The target is a toxin of the RelE/ParE family, part of a type II toxin-antitoxin system, from the Terrabacteria group of bacteria. The binding site spans a helical surface and a neighbouring strand, with both charged and nonpolar side chains.

Target sequence: MNLKYKVTFSSEAEKNLRKIDRVTARRIFISLEELSNDPFNNPNTKKMKGKEGMIFRLRVGAYRIIYEVLNNELIIFVVRIGPRGDIYK

Starting design, a 91-residue minibinder: QIEEELKKFPNELIEYKEEKDPFWIWFSKKGLAFLFKNGGLTFQPLSFKEGAEVIKKHKEKVEKALKELEKEDPESAEKIKKFIELLKKLQ

The two are predicted to dock like this:
């Protein structure tokens, strides 16, 4: 199956992204492009323990991207982007 | 063919990070992906031809973002300008 997921951003994630330097943002976009093709088998992803639903963390350098997979809609919803250690709520 | 030349350019990013109407344009060998505020944010690659139409629609913002990038990273700005010129030939 070569399904492609639409990636959408929360208001918080958008605000996060506006504050991130261009070099890091480029790395994030590379990773999001890969994620849109396969949100489940990416070696930099990990399902978040103790969370309901399909919530994952994607590692990009010193940053983490928290996203939810809405599999029925083929949507990856980016919840937050931030440095390691500060991203889990 | 023009598409063969477009596939040779490396991954690049244009940013317009104004609070009211930010956007990001991602350029890759697969096509172009756009992220817009409040307007159906989507990170789904468009064909080069479809992407060219979107860049044309947002011409003023793209030009402003390139002027700022030229100050910060002139090499990347030049690559993106060449990429956009090739895209225009597909129209």
């Amino acid at each position: 199956m070569n399904l492609k997921y639409k990636v959408t951003f929360s208001s918080e994630a958008e605000k996060n992204l506006r504050k991130i330097d261009r070099v890091t943002a480029r790395r994030i976009f590379i990773s999001l492009e890969e994620l849109s093709n396969d949100p489940f088998n990416n070696p930099n992803t990990k399902k978040m323990k103790g969370k309901e639903g399909m919530i994952f963390r994607l590692r990009v350098g010193a940053y983490r991207i928290i996203y939810e997979v809405l599999n029925n809609e083929l949507i990856i919803f980016v919840v937050r982007i931030g440095p390691r250690g500060d991203i889990y709520k | 063919q023009i598409e063969e030349e477009l596939k040779k350019f490396p991954n690049e990013l244009i940013e317009y990070k104004e609070e009211k109407d930010p956007f990001w344009i991602w350029f890759s060998k697969k096509g172009l992906a756009f992220l817009f505020k409040n307007g159906g944010l989507t990170f789904q690659p468009l064909s080069f031809k479809e992407g060219a139409e979107v860049i044309k629609k947002h011409k003023e913002k793209v030009e402003k973002a390139l002027k700022e990038l030229e100050k910060e990273d002139p090499e990347s700005a030049e690559k993106i300008k060449k990429f956009i010129e090739l895209l225009k030939k597909l129209q």

All structures here are computed, and effects on binding are judged from those models rather than measured. Each variant is made from, and compared with, the template, meaning the best design so far.

## L69D

The binder's Leu69, on its second helix, rests against the target's Arg22. Is L69D predicted to leave binding intact?

Result: No, it impairs predicted binding. Asp69 forms a salt bridge with Arg22, and the binder's Ser76 adds a hydrogen bond to it. Arg22 already has acidic partners, so another may be worth less than leucine's nonpolar contact.

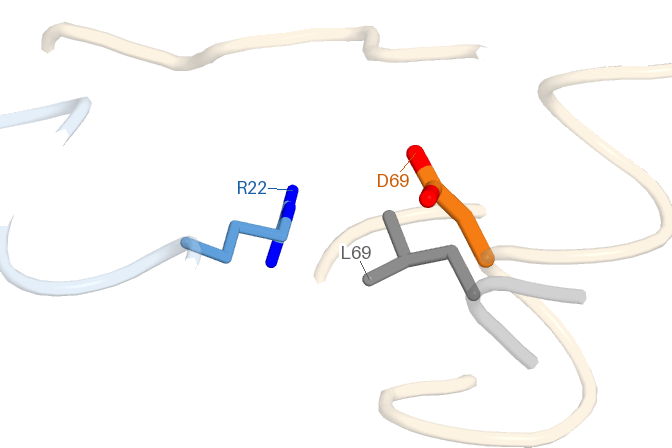
L69D beside the target's Arg22, with the old side chain in gray, the new one in orange and the target in blue. These views use one predicted model apiece and draw its polar contacts as dashes; only those that persist from model to model count as bonds in the text.

## W26L/L41N/P45F/E72Q

The binder's Trp26, on its second strand, touches the target's Arg26, Phe29 and Ile30 and hydrogen-bonds to Glu33. Binder loop residue Leu41 meets the target's Phe9, while Pro45 (fourth strand) and Glu72 (second helix) make no lasting contact. Is W26L/L41N/P45F/E72Q expected to bind less or more avidly than the template?

Result: More avidly, in the model, and it becomes the template. Leu26 keeps the contacts with Phe29 and Ile30, Asn41 pairs backbone to backbone with Phe9, and Phe45 reaches the target's Lys4, Val7, Glu33 and Ser36. Gln72 stays clear. The added pairing and buried surface plausibly help, but no single edit can be credited.

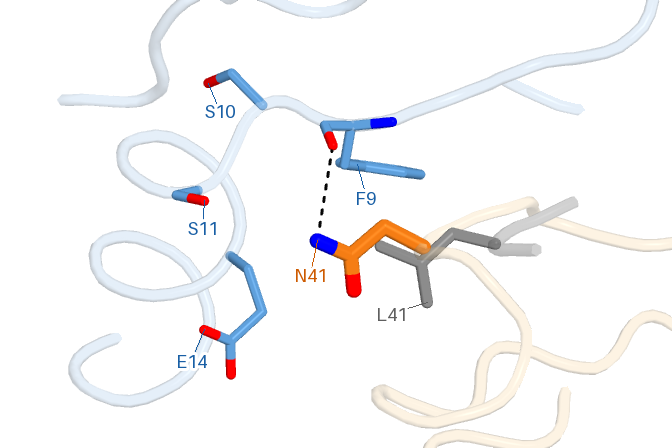
L41N with the target's Phe9, Ser10, Ser11 and Glu14.

## L69Y

The template still has Leu69 against the target's Arg22. Is L69Y worth pursuing for binding?

Result: No, it is predicted to bind worse. Tyr69 touches Arg22 and hydrogen-bonds to it, but the binder's Leu13 and Glu18 lose backbone hydrogen bonds to the target's Arg22 and Arg18. Accommodating the hydroxyl may disturb these neighbours.

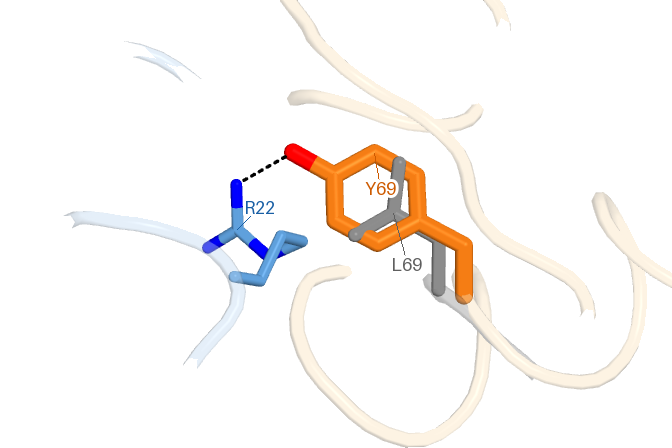
L69Y beside the target's Arg22.

## N11P

Asn11, in a binder loop, lies against the target's Ile30. Does N11P leave modelled binding intact?

Result: Yes, predicted binding is essentially untouched, and the template stays. Pro11 also meets Ile30, suggesting that this contact needs no amide and that the loop tolerates proline.

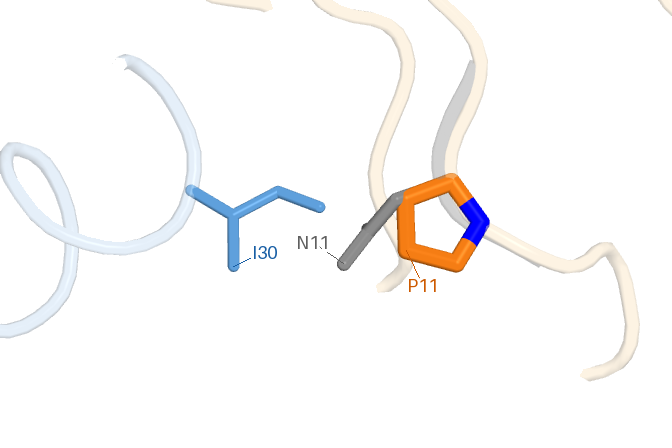
N11P next to the target's Ile30.

## T42M

The binder's Thr42, in a loop, touches Lys6 and Thr8 on the target's strand. Should T42M bind less or more avidly than the template?

Result: About equally avidly, by prediction, so it is not kept. Met42 touches the same residues, and its extra length apparently adds little. The binder's Lys37 also comes near the like-charged target Arg18.

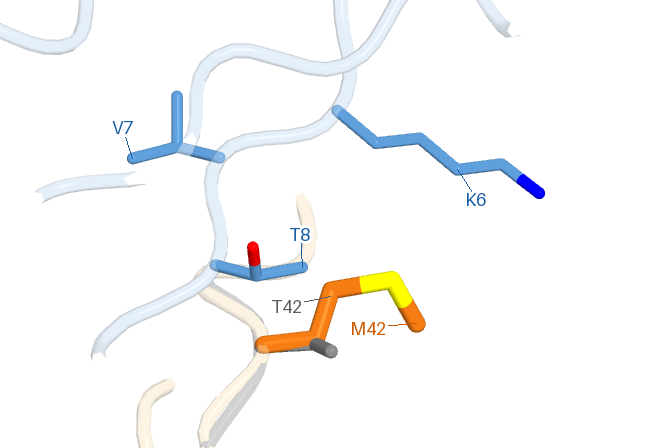
T42M alongside the target's Lys6, Val7 and Thr8.

## K17Y

The binder's loop residue Lys17 lies along the target's Arg18 and hydrogen-bonds to the backbone of Arg18 and Ile20. Is K17Y worth pursuing for binding?

Result: No, its computed binding is worse. Tyr17 still touches Arg18, but the hydrogen bonds disappear, as do those from the backbone of the binder's Glu18 and Glu19. Lysine's flexible, positive tip probably suits the target's backbone carbonyls in a way a ring cannot.

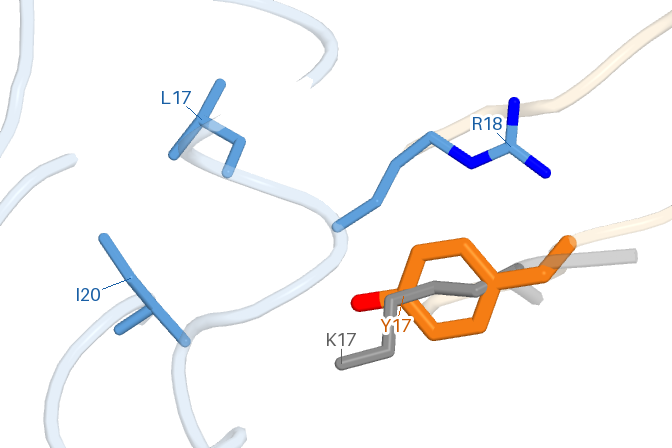
K17Y with the target's Leu17, Arg18 and Ile20.

## F43L

The binder's loop residue Phe43 pairs its backbone with the target's Val7, and its ring contacts Val7 and Phe29. Is F43L expected to leave binding intact?

Result: Yes, and it improves predicted binding, so it joins the template. Leu43 keeps those contacts and also reaches the target's Leu32. The smaller, branched side chain seems to fit this hydrophobic patch better than a flat ring.

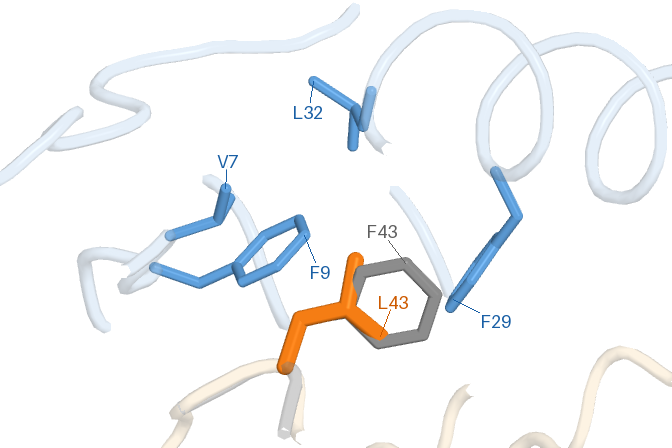
F43L among the target's Val7, Phe9, Phe29 and Leu32.

## N11Q/P22A/N41A/L43F

In the binder's loops, Asn11 touches the target's Ile30, Pro22 touches Arg18, Asn41 pairs with Phe9, and Leu43 contacts Val7, Phe29 and Leu32. Would N11Q/P22A/N41A/L43F bind less or more avidly than the template?

Result: Less avidly, the model predicts. Gln11 keeps Ile30, but both alanines only graze the target, the pairing with Phe9 goes, and Phe43 misses Leu32. Undoing F43L probably contributes, though the blame cannot be divided.

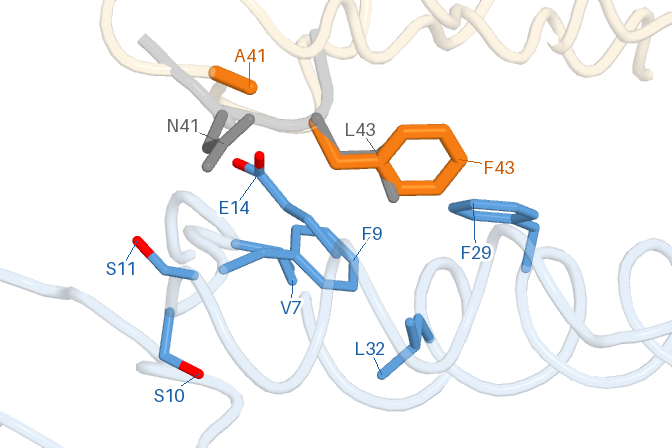
L43F and N41A with the target's Val7, Phe9, Glu14, Phe29 and Leu32.

## K37I

Lys37, in a binder loop, only brushes the target's Glu14. Is K37I worth pursuing for binding?

Result: Yes, it is predicted to bind better and is carried forward. Ile37 makes no persistent target contact, so the effect looks indirect. The binder's Phe36 now meets Glu14 and Leu43 reaches the target's Phe9, while Asn41 and Thr42 lose some contacts. Removing a positive charge near the target's Arg18 may help, but the contacts leave the cause uncertain.

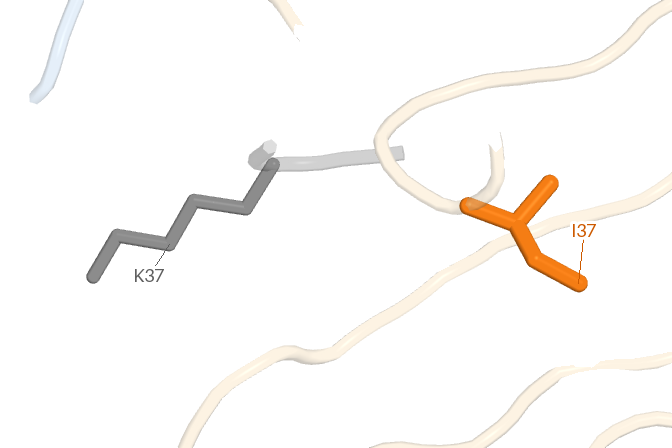
K37I, with the old binder laid onto the new pose and no target residue near enough to draw.

## N41I

The binder's Asn41 pairs backbone to backbone with the target's Phe9 and makes a further hydrogen bond to that backbone. Does N41I leave computed binding intact?

Result: Yes, the prediction hardly moves, and Asn41 stays. Ile41 loses the extra bond but keeps the pairing and touches the target's Thr8. The main chain seems to matter more here than the amide.

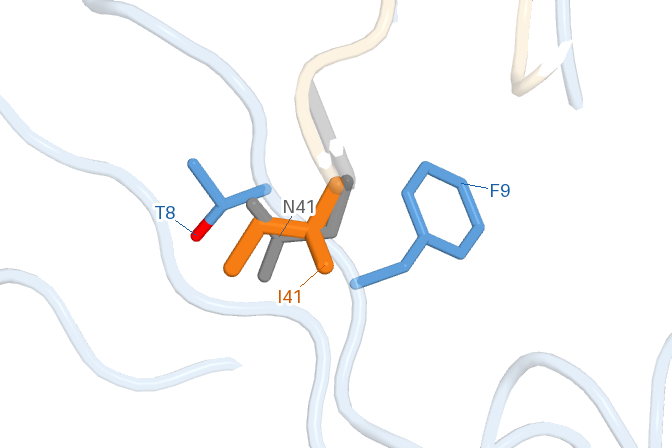
N41I beside the target's Thr8 and Phe9.

## L26R

The binder's Leu26 sits against the target's Phe29 and Ile30. Is L26R predicted to bind less or more avidly than the template?

Result: Less avidly, as modelled. The new arginine keeps Phe29 and forms a salt bridge with the target's Glu33, but leaves Ile30. The binder's Leu43 and Phe45 also lose touch with the target's Phe9 and Val7, respectively. The ion pair apparently cannot repay the cost of a charge beside this hydrophobic surface.

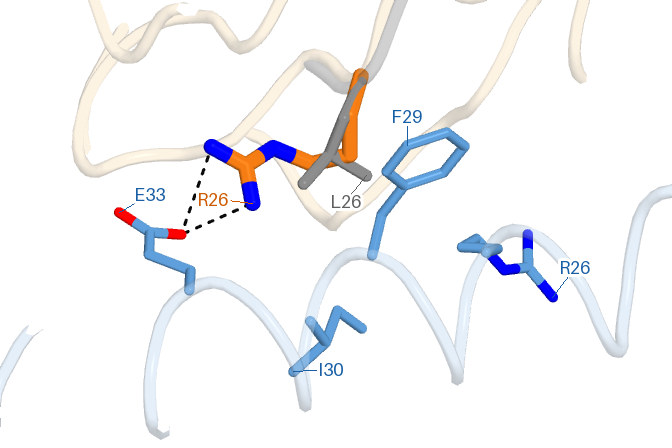
L26R with the target's Arg26, Phe29, Ile30 and Glu33.

## L69F

The binder's helical Leu69 remains in contact with the target's Arg22. Is L69F worth pursuing?

Result: Not for binding, which is predicted to be unchanged. Phe69 also rests on Arg22. Since aspartate and tyrosine both fare worse, this position seems to prefer a wholly nonpolar side chain, with some freedom in size.

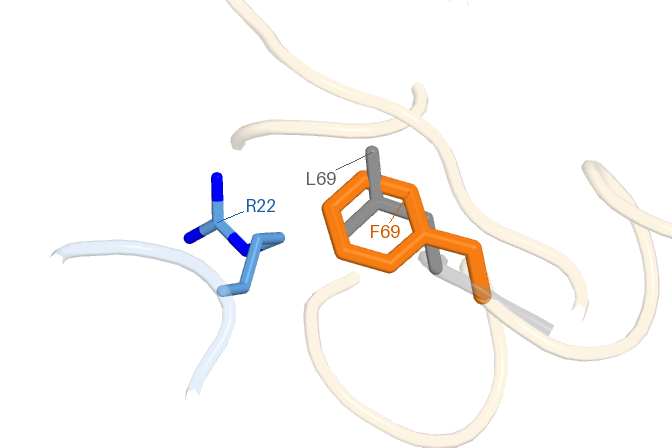
L69F beside the target's Arg22.

## E12Y

Glu12, on the binder's first strand, forms salt bridges with the target's Arg22 and Arg26. Is E12Y predicted to leave binding intact?

Result: Yes, modelled binding is about the same, and the template stands. Tyr12 gives up the salt bridges and only skims the target's Arg26. These ion pairs may contribute little, perhaps because water competes for them.

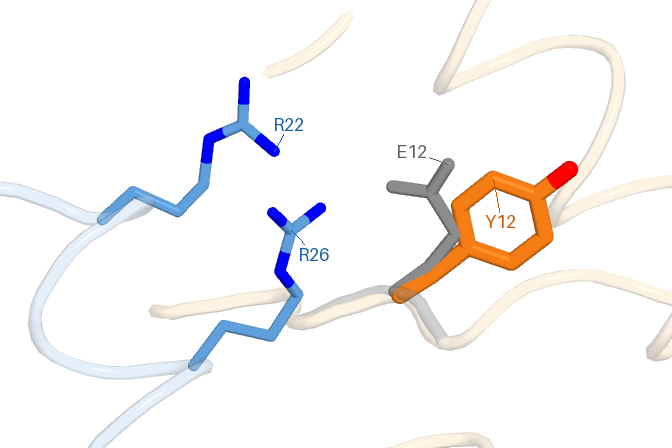
E12Y near the target's Arg22 and Arg26.

## K17E

The binder's Lys17 touches the target's Arg18 and hydrogen-bonds to the backbone there and at Ile20. Should K17E bind less or more avidly than the template?

Result: Less avidly, by prediction. Glu17 forms no salt bridge with Arg18 and scarcely reaches it. A carboxylate cannot donate hydrogen bonds to backbone carbonyls, so, as with tyrosine, losing lysine's bonds is the likely cause.

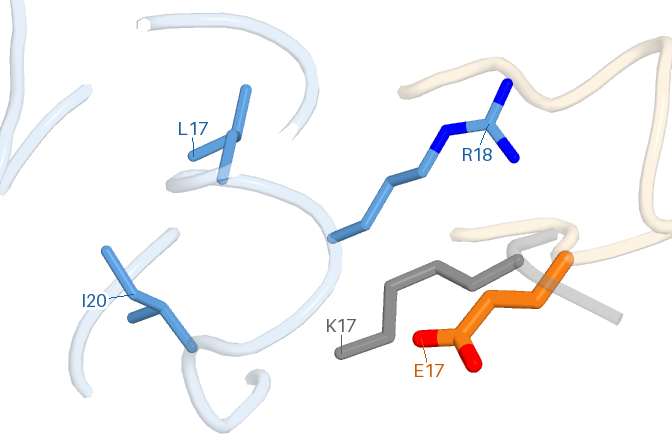
K17E with the target's Leu17, Arg18 and Ile20.

## D73Y

Asp73, in a binder loop, lies against the target's Arg22 and forms a salt bridge with it. Is D73Y worth pursuing for binding?

Result: No, it is predicted to bind far worse. Tyr73 touches Arg22 without the salt bridge, and the binder's Lys17 loses a backbone hydrogen bond to the target's Arg18. Unlike Glu12, this acid appears important, although the ring's bulk may add to the damage.

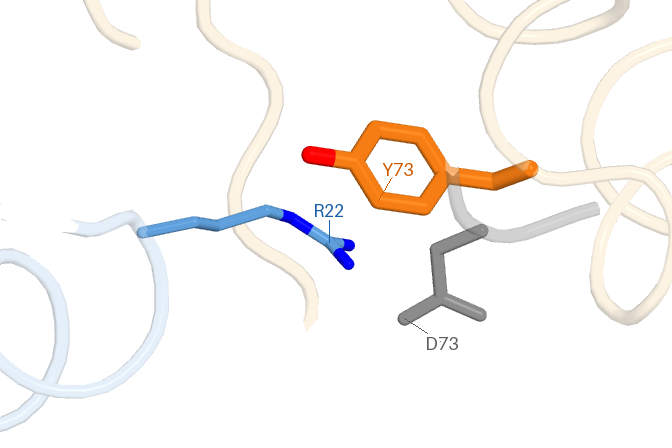
D73Y beside the target's Arg22.

## L13V

Leu13, on the binder's first strand, hydrogen-bonds through its backbone to the target's Arg22 and contacts Arg22, Ala25, Arg26 and Phe29. Does L13V leave predicted binding intact?

Result: Yes, computed binding is essentially untouched, and Leu13 is retained. Val13 falls short of Ala25 and Phe29 but keeps the backbone bond and both arginine contacts, which may be enough.

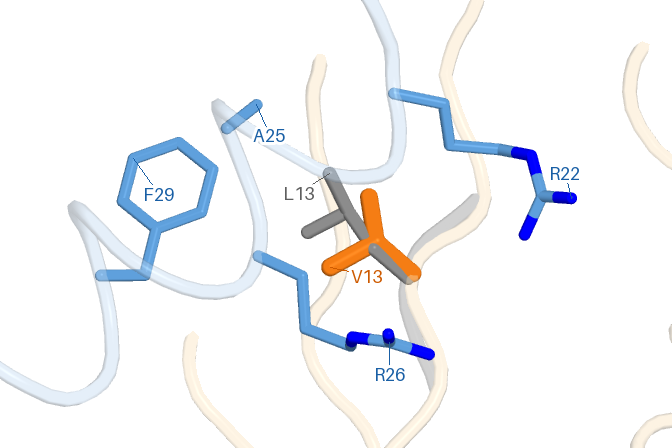
L13V with the target's Arg22, Ala25, Arg26 and Phe29.

## L13W/L26W/N41S/D73W

The binder's Leu13 spans the target's helix from Arg22 to Phe29, Leu26 touches Phe29 and Ile30, Asn41 pairs with Phe9, and Asp73 makes its salt bridge with Arg22. Is L13W/L26W/N41S/D73W expected to bind less or more avidly than the template?

Result: Far less avidly, in the model. Trp13 keeps leucine's contacts, Trp26 hydrogen-bonds to the target's Glu33, and Ser41 keeps the pairing and bonds to Glu14. However, Trp73 cannot form the salt bridge, and the binder's Lys17 loses its hydrogen bonds to the target's Arg18. The resemblance to D73Y makes position 73 a suspect, but this variant does not isolate it.

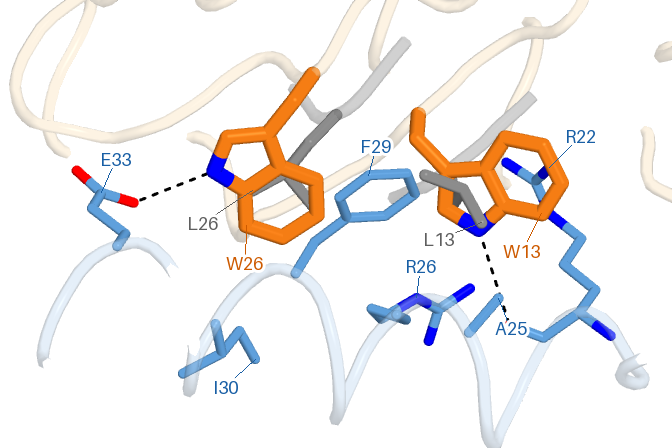
L13W and L26W with the target's Arg22, Ala25, Arg26, Phe29, Ile30 and Glu33.

## L43K

The binder's Leu43 pairs with the backbone of the target's Val7 and nestles among Val7, Phe9, Phe29 and Leu32. Is L43K worth pursuing for binding?

Result: No, its predicted binding is far worse. Lys43 has no stable target contact, and the binder's Asn41 loses its pairing with Phe9 too. A charge is costly to bury, which probably drives this segment off the hydrophobic patch.

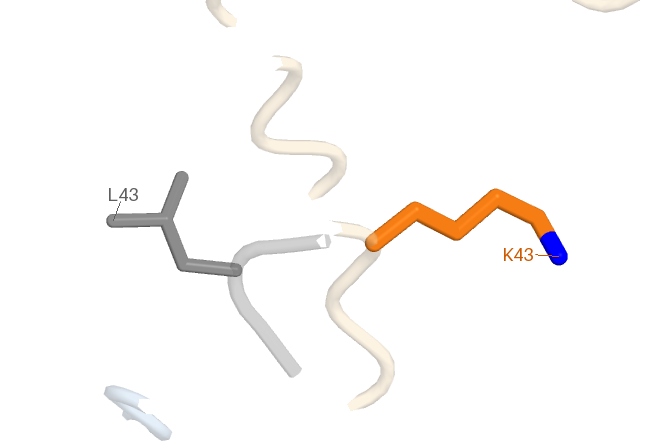
L43K, with the old binder laid onto the new pose and no target residue close enough to show.

## What the target wants

The best design carries W26L/K37I/L41N/F43L/P45F/E72Q. It is predicted to bind far better than the start, with a confidently modelled interface.

Final sequence: QIEEELKKFPNELIEYKEEKDPFWILFSKKGLAFLFINGGNTLQFLSFKEGAEVIKKHKEKVEKALKELEKQDPESAEKIKKFIELLKKLQ

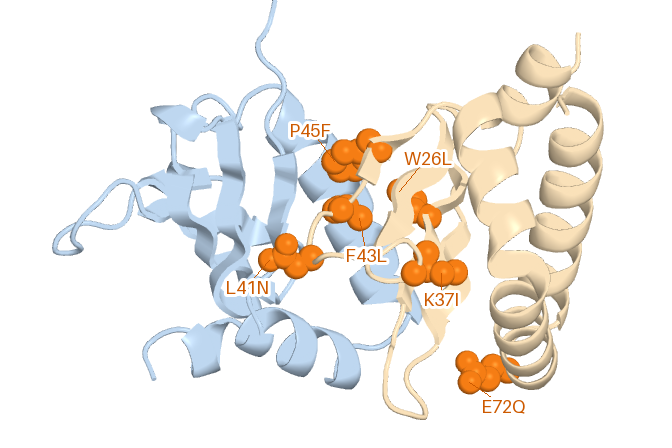
The whole final complex, with the target pale blue, the binder pale orange and the changed side chains as orange spheres.

The predictions favor nonpolar cover for the target's Val7, Phe9, Phe29, Ile30 and Leu32. Leucine at binder position 43 has the clearest support, joined by Leu26, Phe45 and the untested Trp24 and Leu35. Binder positions 41 and 43 also pair with the target's strand through their backbones.

Around the target's Arg18 and Arg22, the models favor lysine at binder position 17 to bond with the target's backbone, aspartate at 73 for a salt bridge, and leucine or phenylalanine at 69. Isoleucine beats lysine at 37, apparently indirectly. Positions 11, 12, 13, 41 and 42 each tolerate the single edit tried alone there.

The predictions argue against positive charges at binder positions 26 and 43, polar groups at 69, and replacing Lys17 or Asp73. In particular, they disfavor trading a nonpolar contact for a new salt bridge.